Client: The target is a phosphoribosyltransferase from Cyanophyceae: MDLSKLYDRTQTGQLLADQLAAQSFAMPGWVIALPRGGVPVGAEIARRLGWPLDIWLVRKLGVPNQPELAMGAIAAPNIQILSQDLIQRLKISSAQIQATVQAEQQELQRRDQCYRGGRSRPNIQGRPVIVVDDGVATGATFQAAIAAIKTFQPLSITAVAPVVAPSSWQTISAKVDASFCIIAPPSLGSISQWYEHFEAVDDATVSQYLEHYRDAE

The starting design is a 69-residue minibinder: MRARLFFALQKKDGRLVIRVYYPDGEVEDFPIKPNSPEELRELIRALSRAYASDDPAEFVRELAERFRR

Predicted complex (target, then binder):
């Protein structure tokens, strides 16, 4: 493995699974992946630990006309986080924010139906939870997921991602019980730059992983 | 809210280091020189044990020495 690039999501999931298997958890818990890219990483962890895999619905709130740049995030059922400093600096209007939030809430709802088919979110109360994504740049969706998951009072939250921006990961690490990453480049850019192979993960792939791993407990 | 340190592998000045990120924003670097992808994988796996140590930074220092030769 070359530290200039990770190979693919599966390999990074295997590396992180080795690290997590060395930890002591009070009881079996849940691996919660952030769709879509977090799912192949989370699947390797779930397989190794013998834990069930599920997802947590999150959506980035993109800056109007710059969708790769996040002004915030939403997470099911009712978490909304906004970057007030970025919004003020870019002079994003209240109307633009409301329109973006509304559109992303509708998409979050559609994904809920697609991936869950009417099934409930995982029952995480009192259980260890491992939250996983394939990378963390701003950390907006990751933080939204953590905030939402905390409201269900899990026993513990462990944050996991193969490649992370250092400042974002310090913020996330302060909000959870443990955190694991492989690399933390000072100038991250895009997550895809740090993978040799970074194939798109589509909805069918997410659904296949969930069917395979949902009942592992 | 509990403060946590975390670890990452980095390139610094053409060399590999284990970087320790302290909760206050300080960092500490421990040079490593793994001779193969397998050694690097073993180091990554072993690094996870630092979280169980009474002194994680000392654990990392000792681990890095094993991989410097």

Where do they meet?

Consultant: The binder's first strand runs along target residues 181–184, its second strand lies near target Pro166 and Gln170, and its helix covers the target's N-terminal region and Phe180. All structures and substitution effects here are computed, not measured. Each candidate is compared with the reference, the best design so far.

Client: What does L9Q+I44K do?

Consultant: It gives a much poorer predicted binder, with no reliable placement. In the reference, first-strand Leu9 packs on target Leu3 and helical Ile44 on target Gln19. Polar replacements may suit those packed positions badly.

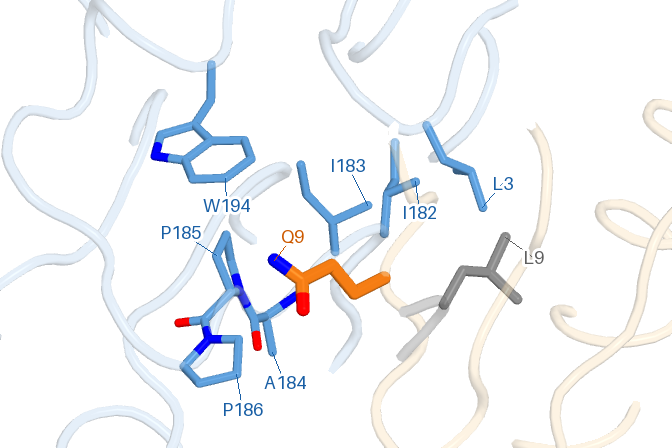
L9Q, overlaid on the reference pose near target Leu3 and Ile182, with the old side chain gray, the new orange and target residues blue. In every panel, a dashed line is a polar contact in that particular model; only those that persist from model to model count as bonds in the text.

Client: And Y22I+L40F?

Consultant: This is a poorer predicted binder. Helical Phe40 adds target Leu15 to the Met1 and Leu3 that leucine touched. However, second-strand position 22 loses its backbone hydrogen bond to target Gln170, and binder Ile44 its bond to Gln19, possibly outweighing the extra packing.

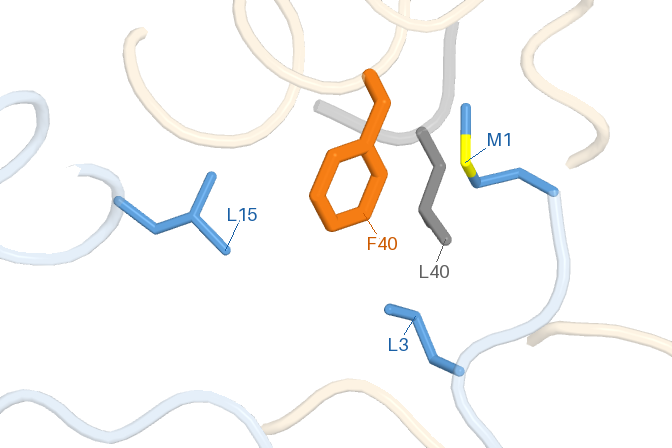
L40F beside target Met1, Leu3 and Leu15.

Client: What about F6W+P37Y?

Consultant: That makes a better predicted binder and becomes the reference. First-strand Trp6 keeps phenylalanine's contacts with target Trp169, Gln170 and Cys181, and reaches Val164, Pro166, Ser173 and Ala184. It also hydrogen-bonds to Gln170, which phenylalanine's ring cannot do. Helical Tyr37 covers target Met1, Gln11 and Leu15, where proline only grazed Met1. Either larger ring could account for the gain.

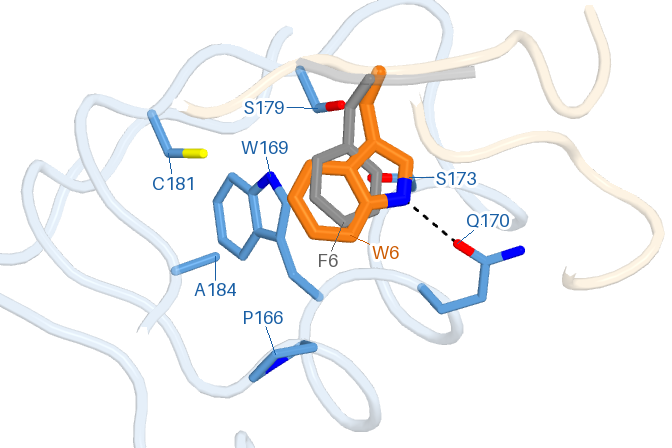
F6W among target Pro166, Trp169, Gln170 and Cys181.

Client: How does Y21W+L40I+R45E+Y51H fare?

Consultant: It is a far poorer predicted binder. Second-strand Trp21 adds target Ala184, but the helix loosens: Ile40 lets go of target Leu3, Glu45 scarcely meets the like-charged Asp18, and His51 gives up tyrosine's hold on Ala178, Ser179 and Phe180.

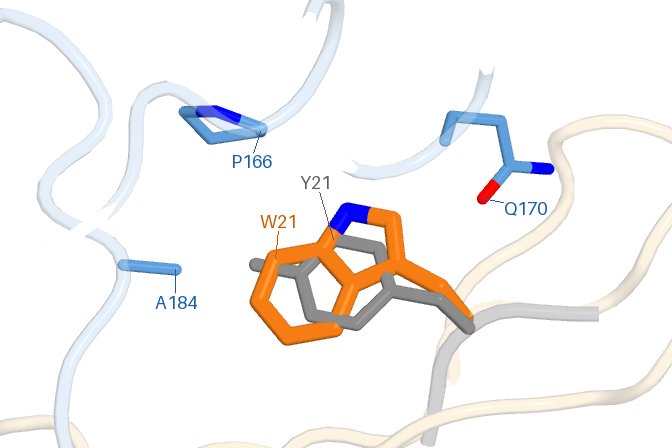
Y21W near target Pro166, Gln170 and Ala184.

Client: K11F+R41P?

Consultant: A much poorer predicted binder results. First-strand Phe11 trades a salt bridge with target Asp2 for packing on Leu3 and Ser4. Pro41 still touches target Leu15 but loses arginine's bridge to Asp18. Although binder Arg45 takes over that pairing, proline may distort the helix.

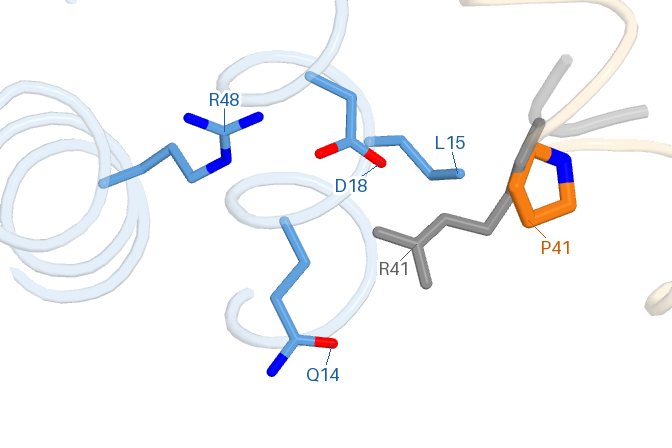
R41P beside target Leu15 and Asp18.

Client: What happens with Y21F+P23V?

Consultant: Predicted binding is about the same, so the reference stays. Phe21 keeps target Pro166 and adds Ala184, suggesting the hydroxyl is dispensable. Loop position 23 still bonds to target Gln170 through its backbone, which valine supplies too.

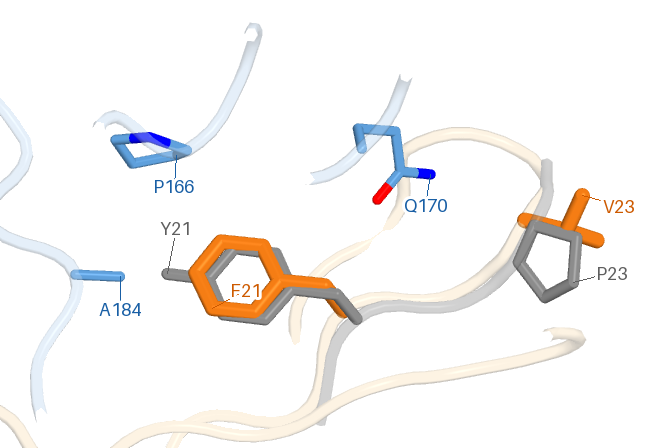
Y21F+P23V near target Pro166, Gln170 and Ala184.

Client: And Y22F+R41G?

Consultant: The candidate is a poorer predicted binder. Phe22 preserves the backbone bond to target Gln170, whereas Gly41 loses the Asp18 salt bridge and most of the Leu15 contact. Glycine also tends to destabilize helices, making it the likelier cause.

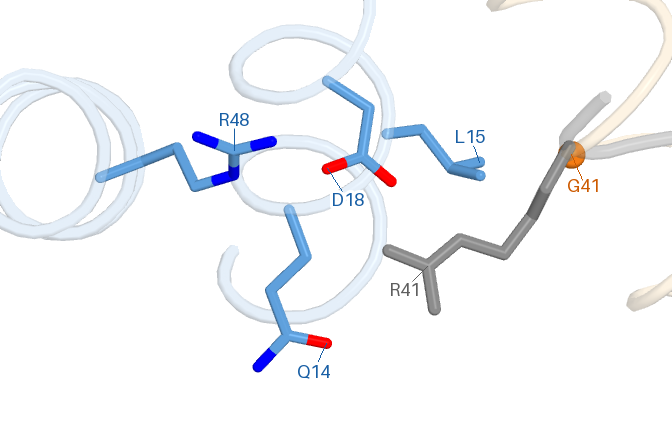
R41G near target Leu15 and Asp18.

Client: What of A3L+Y37N+R45K+R49V?

Consultant: Together they make a poorer predicted binder. Leu3, in the binder's opening loop, gains contacts with target Asp177 and Ala178. On the helix, Lys45 stays against target Asp18 but sits near the like-charged Arg48, and Val49 loses only faint contacts. Asn37 keeps just target Met1, so uncovering Gln11 and Leu15 may be costly.

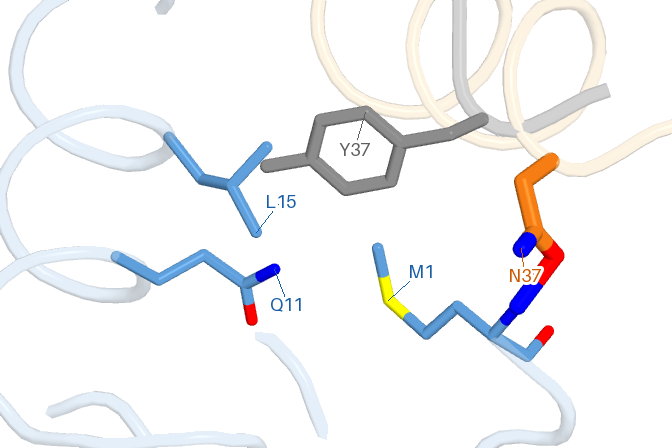
Y37N near target Met1, Gln11 and Leu15.

Client: How about W6Y+F7Y+L9A+Y21E?

Consultant: It is a far poorer predicted binder, and its position is uncertain. The substitutions shrink the binder's Trp6 and Leu9, put a charge where Tyr21 met target Pro166, and add a hydroxyl where Phe7 brushed Cys181. Their effects cannot be separated.

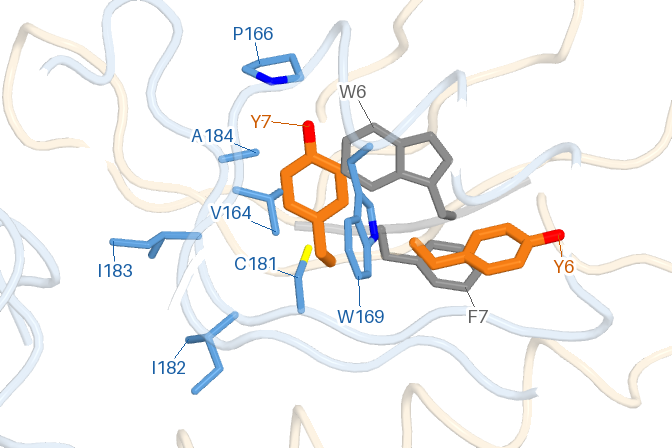
W6Y+F7Y, overlaid on the reference pose near target Trp169, Cys181 and Ile182.

Client: And Q10V+P34L+L40F+S48G?

Consultant: This is a much better predicted binder, and the reference now carries all these substitutions. First-strand Val10 packs on target Ala184 as well as Pro186, while neighboring Leu9 gains a backbone bond to Ala184. Loop position 34 switches from target Met1 to Leu3, and Phe40 leaves Met1 to span Leu3, Leu15 and Ile182. Helical Gly48 sheds serine's contacts with target Gln19 and Phe180, keeping a backbone bond to Gln23.

Fuller hydrophobic packing is a plausible explanation, but no substitution earns the credit alone. L40F also appeared in a poorer candidate, so its companions matter.

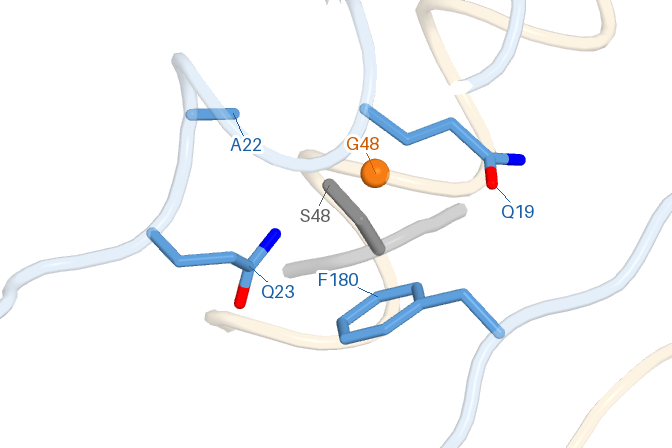
S48G near target Gln19, Gln23 and Phe180.

Client: What does W6I+K11L+Y37W+A52L give?

Consultant: A far poorer predicted binder. Ile6 loses target Val164, Cys181 and Ala184, along with the hydrogen bond to Gln170. Leu11 still touches target Ser4, Trp37 adds Leu3, and helical Leu52 remains marginal. Removing the large ring at binder position 6 looks the likeliest cause.

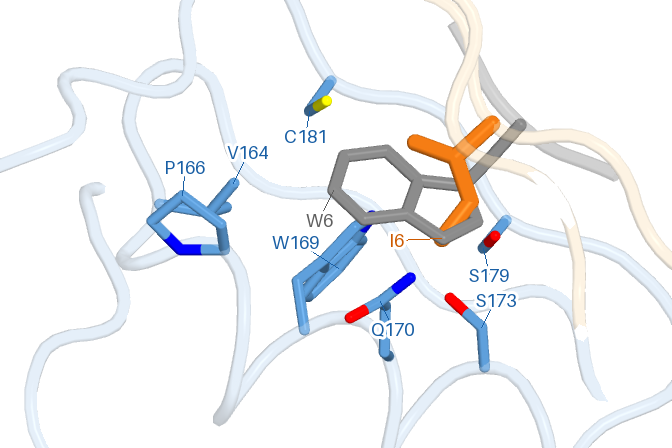
W6I among target Val164, Trp169, Gln170 and Cys181.

Client: A3R+L16I?

Consultant: It is neither a better nor a poorer predicted binder, and is not kept. Arg3 only skims target Asp177, forming no salt bridge. Second-strand Ile16 picks up target Leu3 as binder Leu34 loses it, perhaps an even trade.

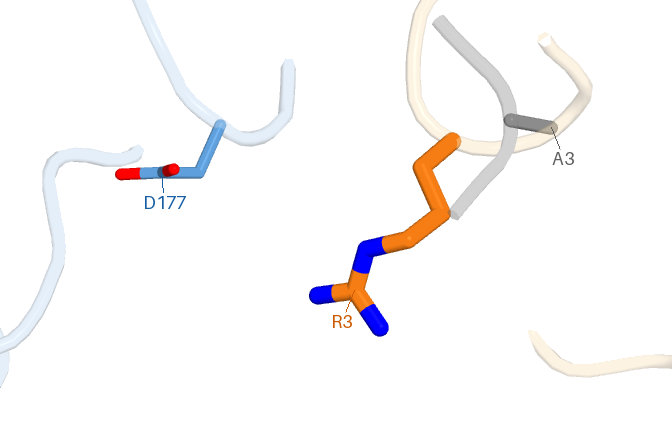
A3R near target Asp177.

Client: And K11N+Y37F?

Consultant: The prediction hardly moves, and the reference stands. Asn11 drops lysine's contact with target Ser4, apparently cheaply. Phe37 retains target Met1 and Gln11, suggesting the ring matters more than the hydroxyl.

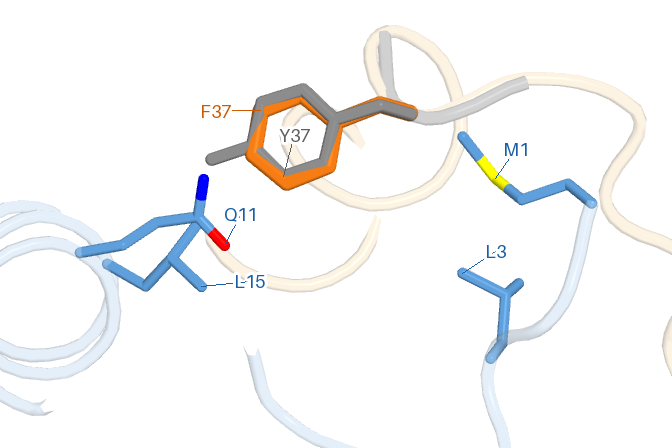
Y37F beside target Met1 and Gln11.

Client: What about F7R+Y51W?

Consultant: That is a much poorer predicted binder, without a trustworthy arrangement. Binder Phe7 hardly touched the target, so a charge there might disturb the binder's own fold. Tryptophan may also be too bulky where Tyr51 rested on target Ala178 and Phe180.

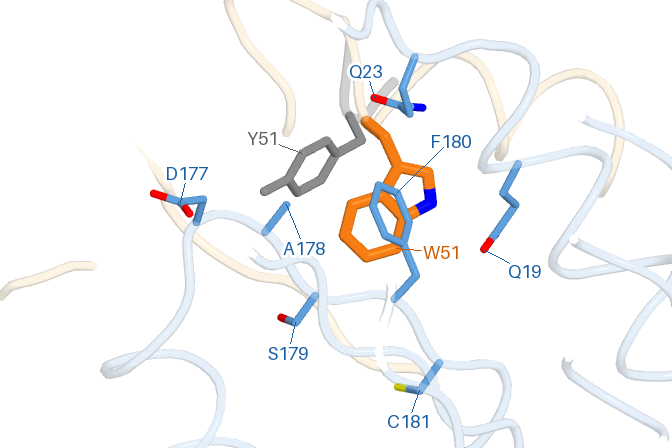
Y51W, overlaid on the reference pose near target Ala178, Ser179 and Phe180.

Client: How does Y21E+Y51K do?

Consultant: It comes out a poorer predicted binder. Glu21 largely leaves target Pro166. Lys51 keeps target Phe180 and bonds to Ser179's backbone, but loses Ala178. Flexible, charged side chains probably cover these nonpolar spots less well than rings.

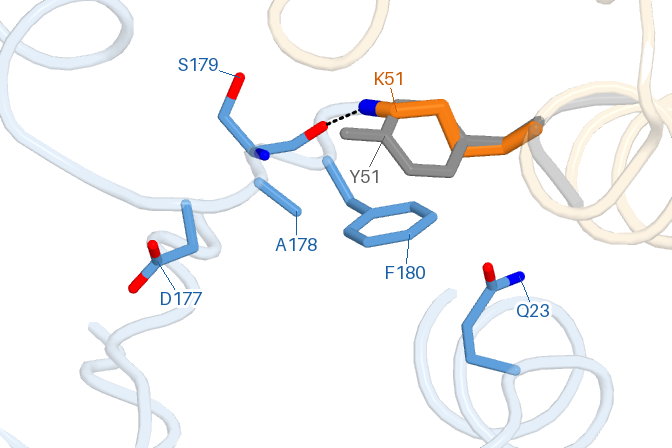
Y51K near target Ala178, Ser179 and Phe180.

Client: And R2L+A8V?

Consultant: The pair yields a far poorer predicted binder. Loop position 2 has no stable contact before or after. First-strand Val8 adds target Ile182 to Ile183 and Ala184, yet binder Leu9 loses its backbone bond to Ala184, and Val10 its packing. The extra bulk may pry the strand away.

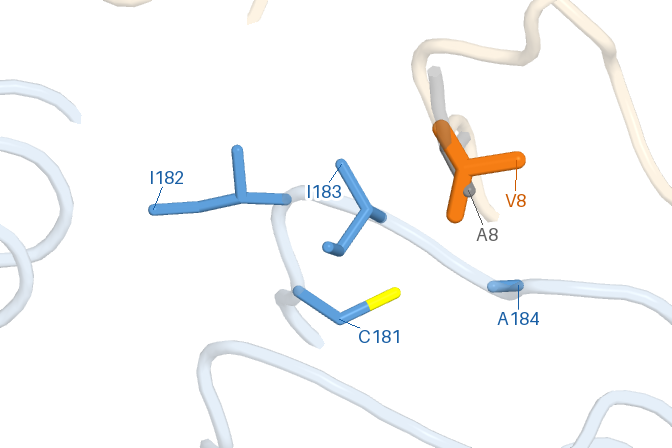
A8V against target Ile182, Ile183 and Ala184.

Client: L9R+F40Y?

Consultant: It is a much poorer predicted binder, with no dependable docking. Arginine brings charge where Leu9's backbone paired with target Ile182 and Ala184. Tyrosine adds a hydroxyl where Phe40 nestled among target Leu3, Leu15 and Ile182. Either could be hard to bury.

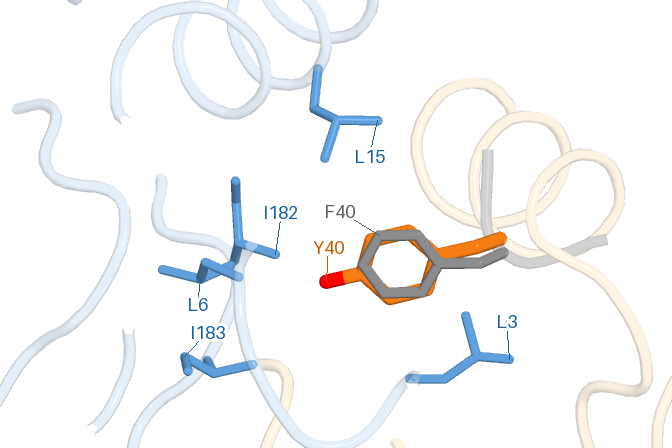
F40Y, overlaid on the reference pose among target Leu3, Leu15 and Ile182.

Client: Which design is best overall?

Consultant: The one carrying F6W+Q10V+P34L+P37Y+L40F+S48G, a far better predicted binder than the start, with a confidently modelled interface: MRARLWFALVKKDGRLVIRVYYPDGEVEDFPIKLNSYEEFRELIRALGRAYASDDPAEFVRELAERFRR

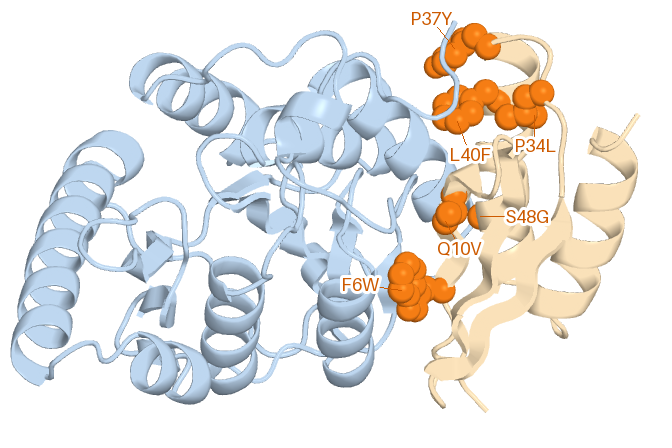
The final complex, with the target pale blue, the binder pale orange and substituted side chains as orange spheres.

Client: So what does this target want?

Consultant: The predictions favor a binder strand whose backbone pairs with target Ile182 and Ala184, with a small residue at 8 and hydrophobic ones at 9 and 10. They favor tryptophan at 6, against target Trp169 and Gln170, and a tyrosine or phenylalanine at 21, over Pro166.

Target Met1, Leu3, Leu15 and Ile182 suit nonpolar cover from binder Leu34, a ring at 37 and Phe40. Further along the helix, the favored arrangement has Arg41 on target Leu15, Ile44 on Gln19, Arg45 paired with Asp18 and Tyr51 on Phe180. Binder positions 3, 11 and 16 look more forgiving.

The predictions argue against shrinking Trp6, enlarging Ala8, adding polarity at 9, 40 or 44, charging 21, replacing Tyr51, or putting proline or glycine at 41. Since substitutions always came in groups, each preference remains an inference.